# Mutating a minibinder against a Flavobacteriaceae DNA alkylation repair protein

The target, a DNA alkylation repair protein from Flavobacteriaceae (possibly one domain of it): MKRSDIILKKLNEFGITSFDRTWPDYIKKLDLKKTDVKTLIQIVASSNLSNITTGALIEEFAAMHAWRALGQLQSKESIKGLLNSLIDNKNQEAFWYRIELPLVIRKIGDEAIKPLSAFIKKEHLWGDKVIVINGLIEIALQEPTYKDEIEEIINSVLKKYKKNDFAFNASILNALFKIKPYHNKLVKEIIDNDKFDYDFIDRPELDKFIKNAKMYQ

The starting binder, a two-helix protein of 69 residues: MTILEYVEEIEEILDEIDEGLNDISYYLRTHGVDEGIKFKILSYIAEIKKNIVNIHVDLYKIKKLLEKQ

Structure prediction before any mutation:
Amino acid sequence: MKRSDIILKKLNEFGITSFDRTWPDYIKKLDLKKTDVKTLIQIVASSNLSNITTGALIEEFAAMHAWRALGQLQSKESIKGLLNSLIDNKNQEAFWYRIELPLVIRKIGDEAIKPLSAFIKKEHLWGDKVIVINGLIEIALQEPTYKDEIEEIINSVLKKYKKNDFAFNASILNALFKIKPYHNKLVKEIIDNDKFDYDFIDRPELDKFIKNAKMYQ
Amino acid sequence: MTILEYVEEIEEILDEIDEGLNDISYYLRTHGVDEGIKFKILSYIAEIKKNIVNIHVDLYKIKKLLEKQ
Repeated sequence: MKRSDIILKKLNEFGITSFDRTWPDYIKKLDLKKTDVKTLIQIVASSNLSNITTGALIEEFAAMHAWRALGQLQSKESIKGLLNSLIDNKNQEAFWYRIELPLVIRKIGDEAIKPLSAFIKKEHLWGDKVIVINGLIEIALQEPTYKDEIEEIINSVLKKYKKNDFAFNASILNALFKIKPYHNKLVKEIIDNDKFDYDFIDRPELDKFIKNAKMYQ
Repeated sequence: MTILEYVEEIEEILDEIDEGLNDISYYLRTHGVDEGIKFKILSYIAEIKKNIVNIHVDLYKIKKLLEKQ
């Protein structure tokens, strides 16, 4: 039996699992090595991730276990495959993937920063960019030494705020609020000029920003 | 009704809720809804579906406990 068939069979044996913060140790349970990254990427890429629902077949959950395992392997090689699955038209309603991808990015850690920075600077749907930006924020929350670098990366997208969809601006601001951007002059400028959609903004966090940003004028 | 029958009834109600959420998602995809509004509503749907899955897993565990009687 090929190693790829063994991996797929073992992923299927996990079946449905609770959406929570504690994932199985896929590396230990499957004896995964970084040479297995390509197999796991292929399992994710070949699946219709929108089919992963409460009524899904057992084999459809293998892709969920695969993307979690890719995060645990902490390999930069995983990022391109994960992003290709994010932008794939068949996965536009892949709610599990879109919820978990920021957490997968967090598991990969600092190796993800450069390729994710390149992604959000290219032409993609702004909704897909928000998922990736949330992943960068998860890295910054886990490793605060990257906070300033990640904030500057996100600012590079937000600099286009006058041309951006205002819901996109609001979504970027909501992500930035998690790292308390009170010294960020660009955020202050956007908020002062109302260049964001008020229906999409985190109102409590907006109020905190306005209050705290005055201290740093 | 037995405990198992209540469990099965709750599973059916959860499946009906999930189907309604899928109908909302389909409407968003097929009616030219603004991309920002679509993004936000799909995010809320994702949070609700997360809870539905967690309840289904707990019901499965209850069914396994009932099988041991």

The site on the target combines helix residues, including F95, R98, I99, W126 and V130, with loop residues such as I16 to R21, I52 to T54 and F200. All structures and binding effects described here are computed, not measured. Each step mutates the template, meaning the best design so far. Mutated positions always belong to the binder.

## Step 1: R29G+E35I+I37T+V53Y

In the starting template, R29 forms a salt bridge with target E93. E35 rests on target W126, I37 on F200, and V53 on I16, T54 and W96.

The predicted interaction between the target and this variant suffers. No reliable binding pose emerges. Losing the salt bridge or crowding position 53 could be responsible, but the mutations cannot be judged separately.

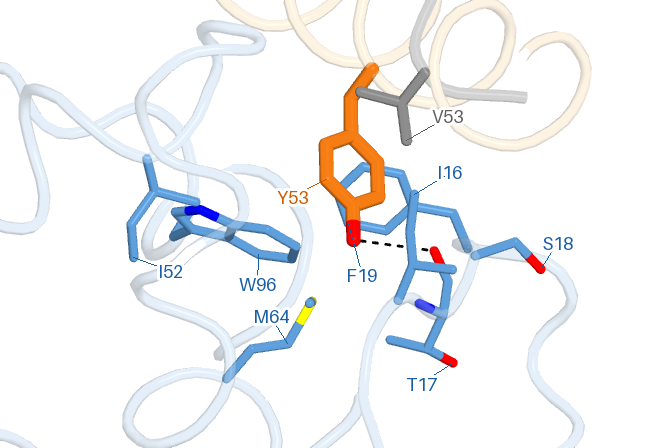
V53Y near target I16, F19 and W96, with the old side chain gray, the new one orange and target residues blue. In every panel, a dashed line is a polar contact in that particular model; some don't hold up in repeat predictions, and the text doesn't count them.

## Step 2: A46Y

A46, on the second helix, lies against target F95 and I99.

Introduced into the template, A46Y produces a predicted loss in binding. The variant cannot be placed with confidence, plausibly because a tyrosine ring does not fit where a methyl group sat.

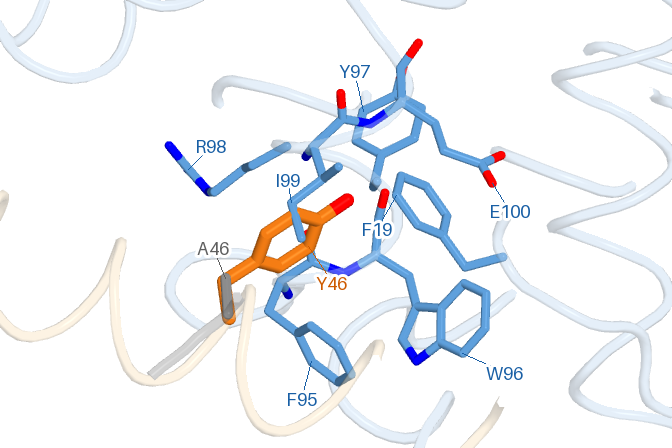
A46Y laid onto the template's pose, beside target F95, R98 and I99.

## Step 3: G36F

G36 only grazes target W126, A167 and F200.

With G36F in place, predicted binding falls. Again there is no dependable pose. The apparent gap beside this glycine may be too shallow for a ring.

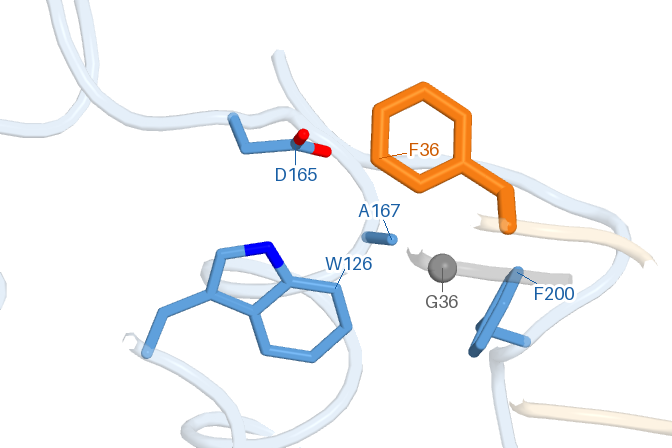
G36F with target W126, A167 and F200.

## Step 4: K40Y

K40, a helical turn further along, leans on target F200.

The modelled interaction with the target benefits from K40Y, and this variant becomes the template. Tyrosine keeps the F200 contact, probably offering a broader, more rigid surface than lysine. Elsewhere, binder A46 reaches target R98 and binder Y60 reaches I16, while the hydrogen bond to target T54 passes from binder D18 to D15.

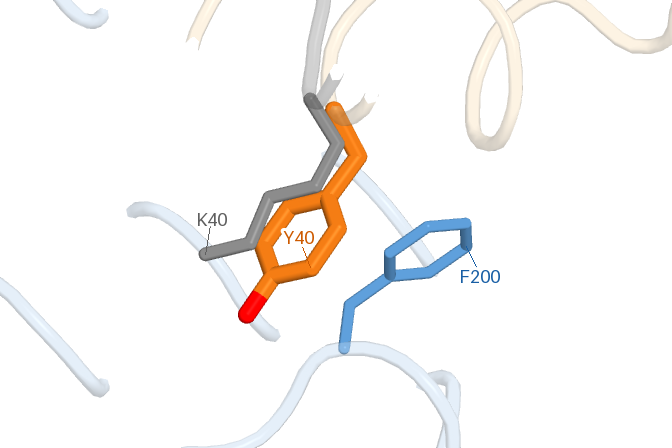
K40Y beside target F200.

## Step 5: D18F

D18, on the first helix, now only brushes target T54.

Introduced into the template, D18F produces a predicted gain in binding and is carried forward. The ring settles against target T53, and the backbone of binder F39 gains a hydrogen bond to target R98, although binder D15 loses its bond to T54. Nonpolar packing seems to serve this loop better than a loosely engaged charge.

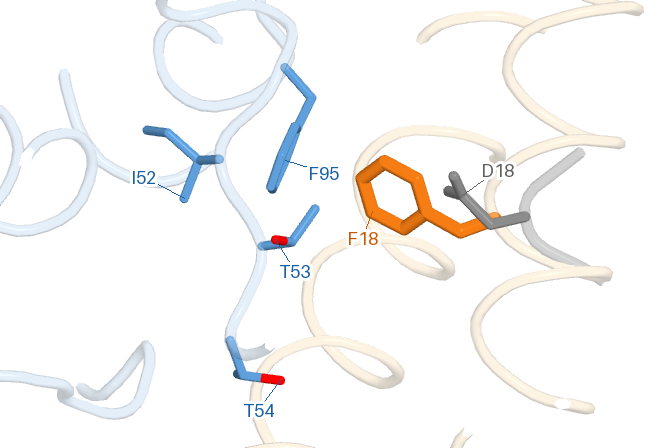
D18F with target I52, T53, T54 and F95.

## Step 6: Y40K

Y40 sits against target F200. This mutation restores the original lysine, now with F18 present.

With Y40K in place, computed binding falls, so tyrosine stays. Lysine still touches F200 and hydrogen-bonds to the backbone of target D199, but binder F39 loses its bond to R98, and binder A46 and E47 leave I99. The ring may help seat the whole helix.

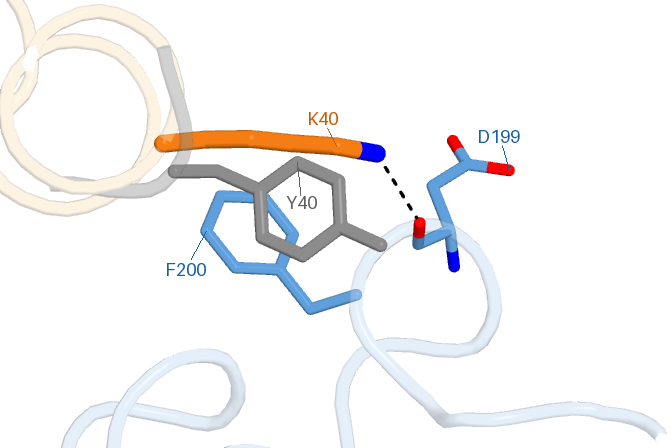
Y40K beside target D199 and F200.

## Step 7: N54Q

N54 touches target S18 and F19 and hydrogen-bonds to the F19 backbone.

The predicted interaction suffers badly with N54Q. Glutamine keeps only the S18 contact, and the bond between binder F39 and target R98 also disappears. The amide is the same, but an extra methylene probably carries it past its backbone partner.

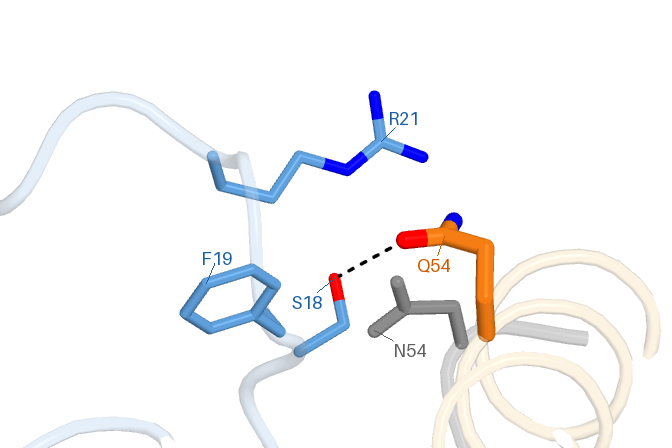
N54Q with target S18, F19 and R21.

## Step 8: S43D+I52A+H56Y+V57Y

S43 hydrogen-bonds to target R98, and V57 touches target I16 and T17. Binder I52 and H56 have no lasting contact.

Together these mutations produce a predicted gain in binding, and all enter the template. D43 forms a salt bridge with R98, while A52 stays out of contact. Y56 lies on target I16 and A56 and hydrogen-bonds to the latter's backbone. Y57 spreads over target I16, T17, S18 and R21. Charge pairing and wider loop coverage could both contribute, but no single mutation can take the credit.

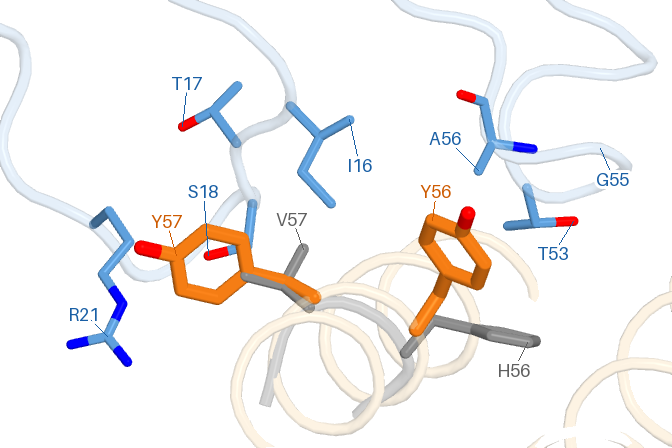
V57Y and H56Y with target I16, T17, R21 and A56.

## Step 9: Q69L

Q69, the binder's last residue, has no persistent contact with the target.

With Q69L in place, predicted binding stays about level, and the template is unchanged. Leucine finds no partner either, so its hydrophobic surface presumably has nothing to add.

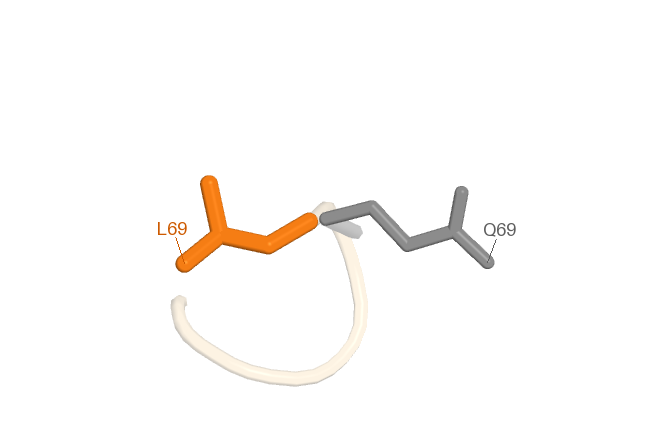
Q69L, with no target residue close enough to be drawn.

## Step 10: E35N+F39M+K49L

E35 rests on target W126 and K49 on target F95. F39 nestles among target R98, W126, G127 and V130, with its backbone bonded to R98.

The modelled interaction between the target and this variant suffers heavily. No credible pose remains. Losing the well-surrounded F39 ring is a plausible cause, though either of the other mutations may share the blame.

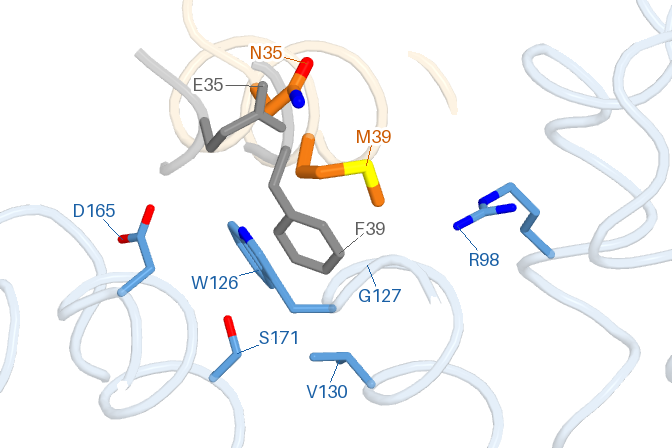
F39M and E35N with target R98, W126, G127 and V130.

## Step 11: F18L+I37L+F39L+Y56L

F18 now contacts target S50 and I52, and I37 skims target F200. F39 occupies its pocket beside target W126, while Y56 engages target I16 and A56.

Introduced into the template, these leucines produce a large predicted loss in binding. L18 just reaches target T54, L37 has no stable contact, and L56 shifts to T54. L39 keeps W126 and G127 but loses R98 and V130. Binder Y40 also loses a hydrogen bond to target S171. Hydrophobicity alone seems not to replace the rings, though their individual roles are unresolved.

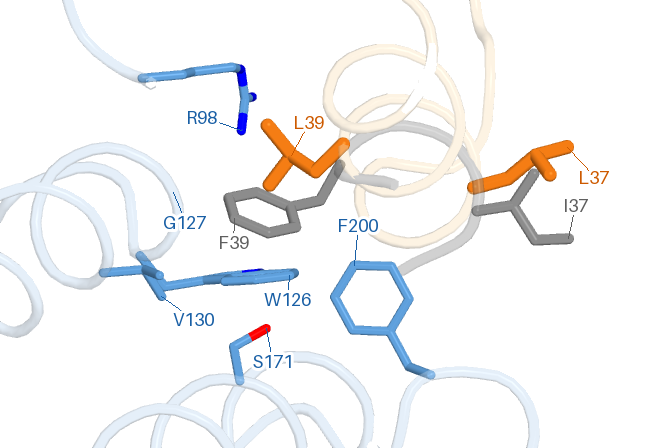
F39L and I37L with target R98, W126, V130 and F200.

## Step 12: R29K+T30N+K64E

In the current template, none of R29, T30 and K64 holds a consistent contact with the target.

With these mutations in place, predicted binding rises, and the variant becomes the template. K29 lightly touches target Q92, while N30 and E64 remain unengaged. The contacts do not explain the gain.

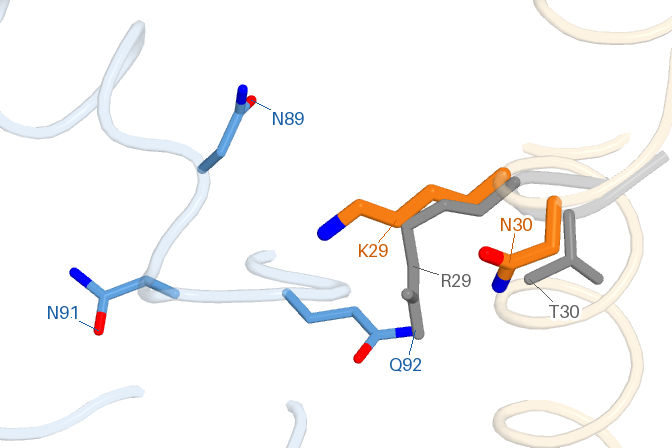
R29K and T30N near target N89, N91 and Q92.

## Step 13: F39R

F39 still packs among target R98, W126, G127 and V130.

The predicted interaction suffers severely with F39R. Arginine retains W126 and V130 and hydrogen-bonds to the G127 backbone, but it places a positive charge near R98, and the backbone bond to R98 is gone. A new salt bridge from binder K50 to target D20 does not compensate. Repulsion may add to the cost, but the losses in variants carrying uncharged methionine or leucine here suggest that the ring itself also matters.

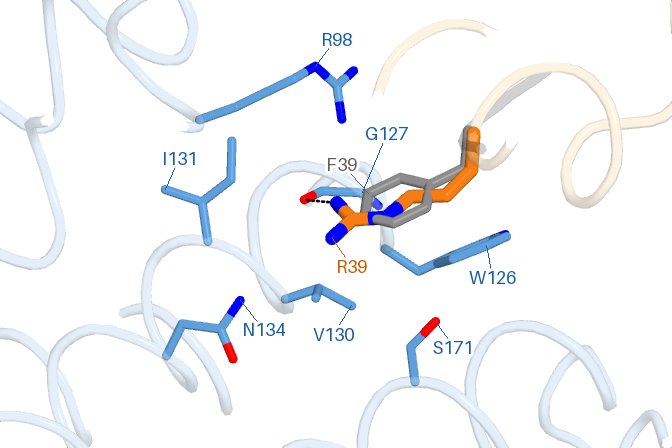
F39R with target R98, W126, G127 and V130.

## Step 14: E47D

E47 lies against target I99.

Introduced into the template, E47D produces essentially no net change in predicted binding and is not kept. The shorter aspartate hardly reaches I99, suggesting that this contact contributes little.

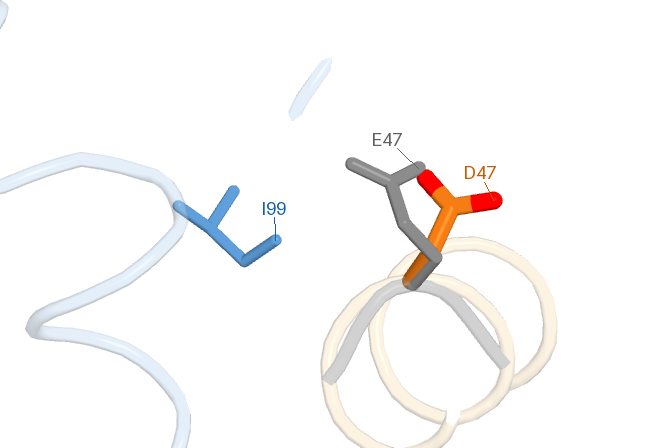
E47D beside target I99.

## Step 15: Y57H

Y57 covers target I16, T17, S18 and R21.

With Y57H in place, computed binding falls, so tyrosine remains. Histidine touches the same residues, and binder N54 gains a hydrogen bond to target D20. The contacts offer no clear explanation, though the smaller, more polar ring may cover the loop less well.

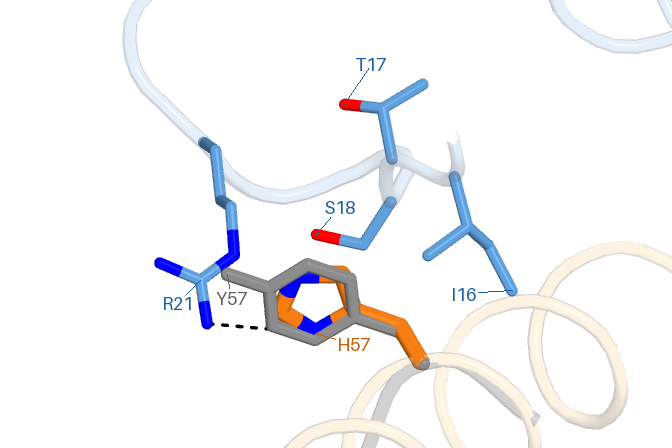
Y57H with target I16, T17, S18 and R21.

## The resulting design

The best design is the template from step 12, carrying D18F+R29K+T30N+K40Y+S43D+I52A+H56Y+V57Y+K64E. It is predicted to bind far better than the starting design, with a confidently modelled interface.

Its sequence: MTILEYVEEIEEILDEIFEGLNDISYYLKNHGVDEGIKFYILDYIAEIKKNAVNIYYDLYKIKELLEKQ

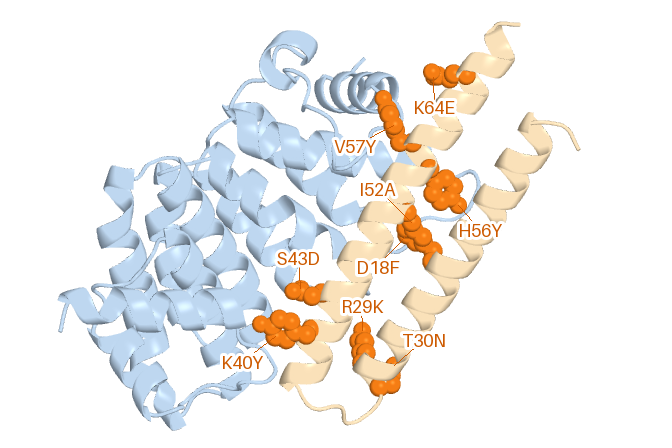
The whole final complex, with the target pale blue, the binder pale orange and side chains that differ from the start as orange spheres.

## What this target wants from a binder

The predictions favor an interface carried mainly by the binder's second helix, with aromatic side chains at selected positions. These are F39 among target R98, W126, G127 and V130, Y40 against target F200 and S171, and Y57 across the target loop from I16 to R21. On the first helix, F18 is favored beside target I52.

Among polar residues, the models prefer asparagine at binder position 54, the right length to reach the target's F19 backbone. D43, paired with target R98, and Y56, finally resting on target L57, belong to a favorable combination but were not tested alone.

The predictions argue against bulky rings at binder positions 36 and 46, arginine at 39, lysine at 40, glutamine at 54, histidine at 57, and replacing several interface aromatics with leucine. Positions 47 and 69 appear tolerant of the substitutions tried.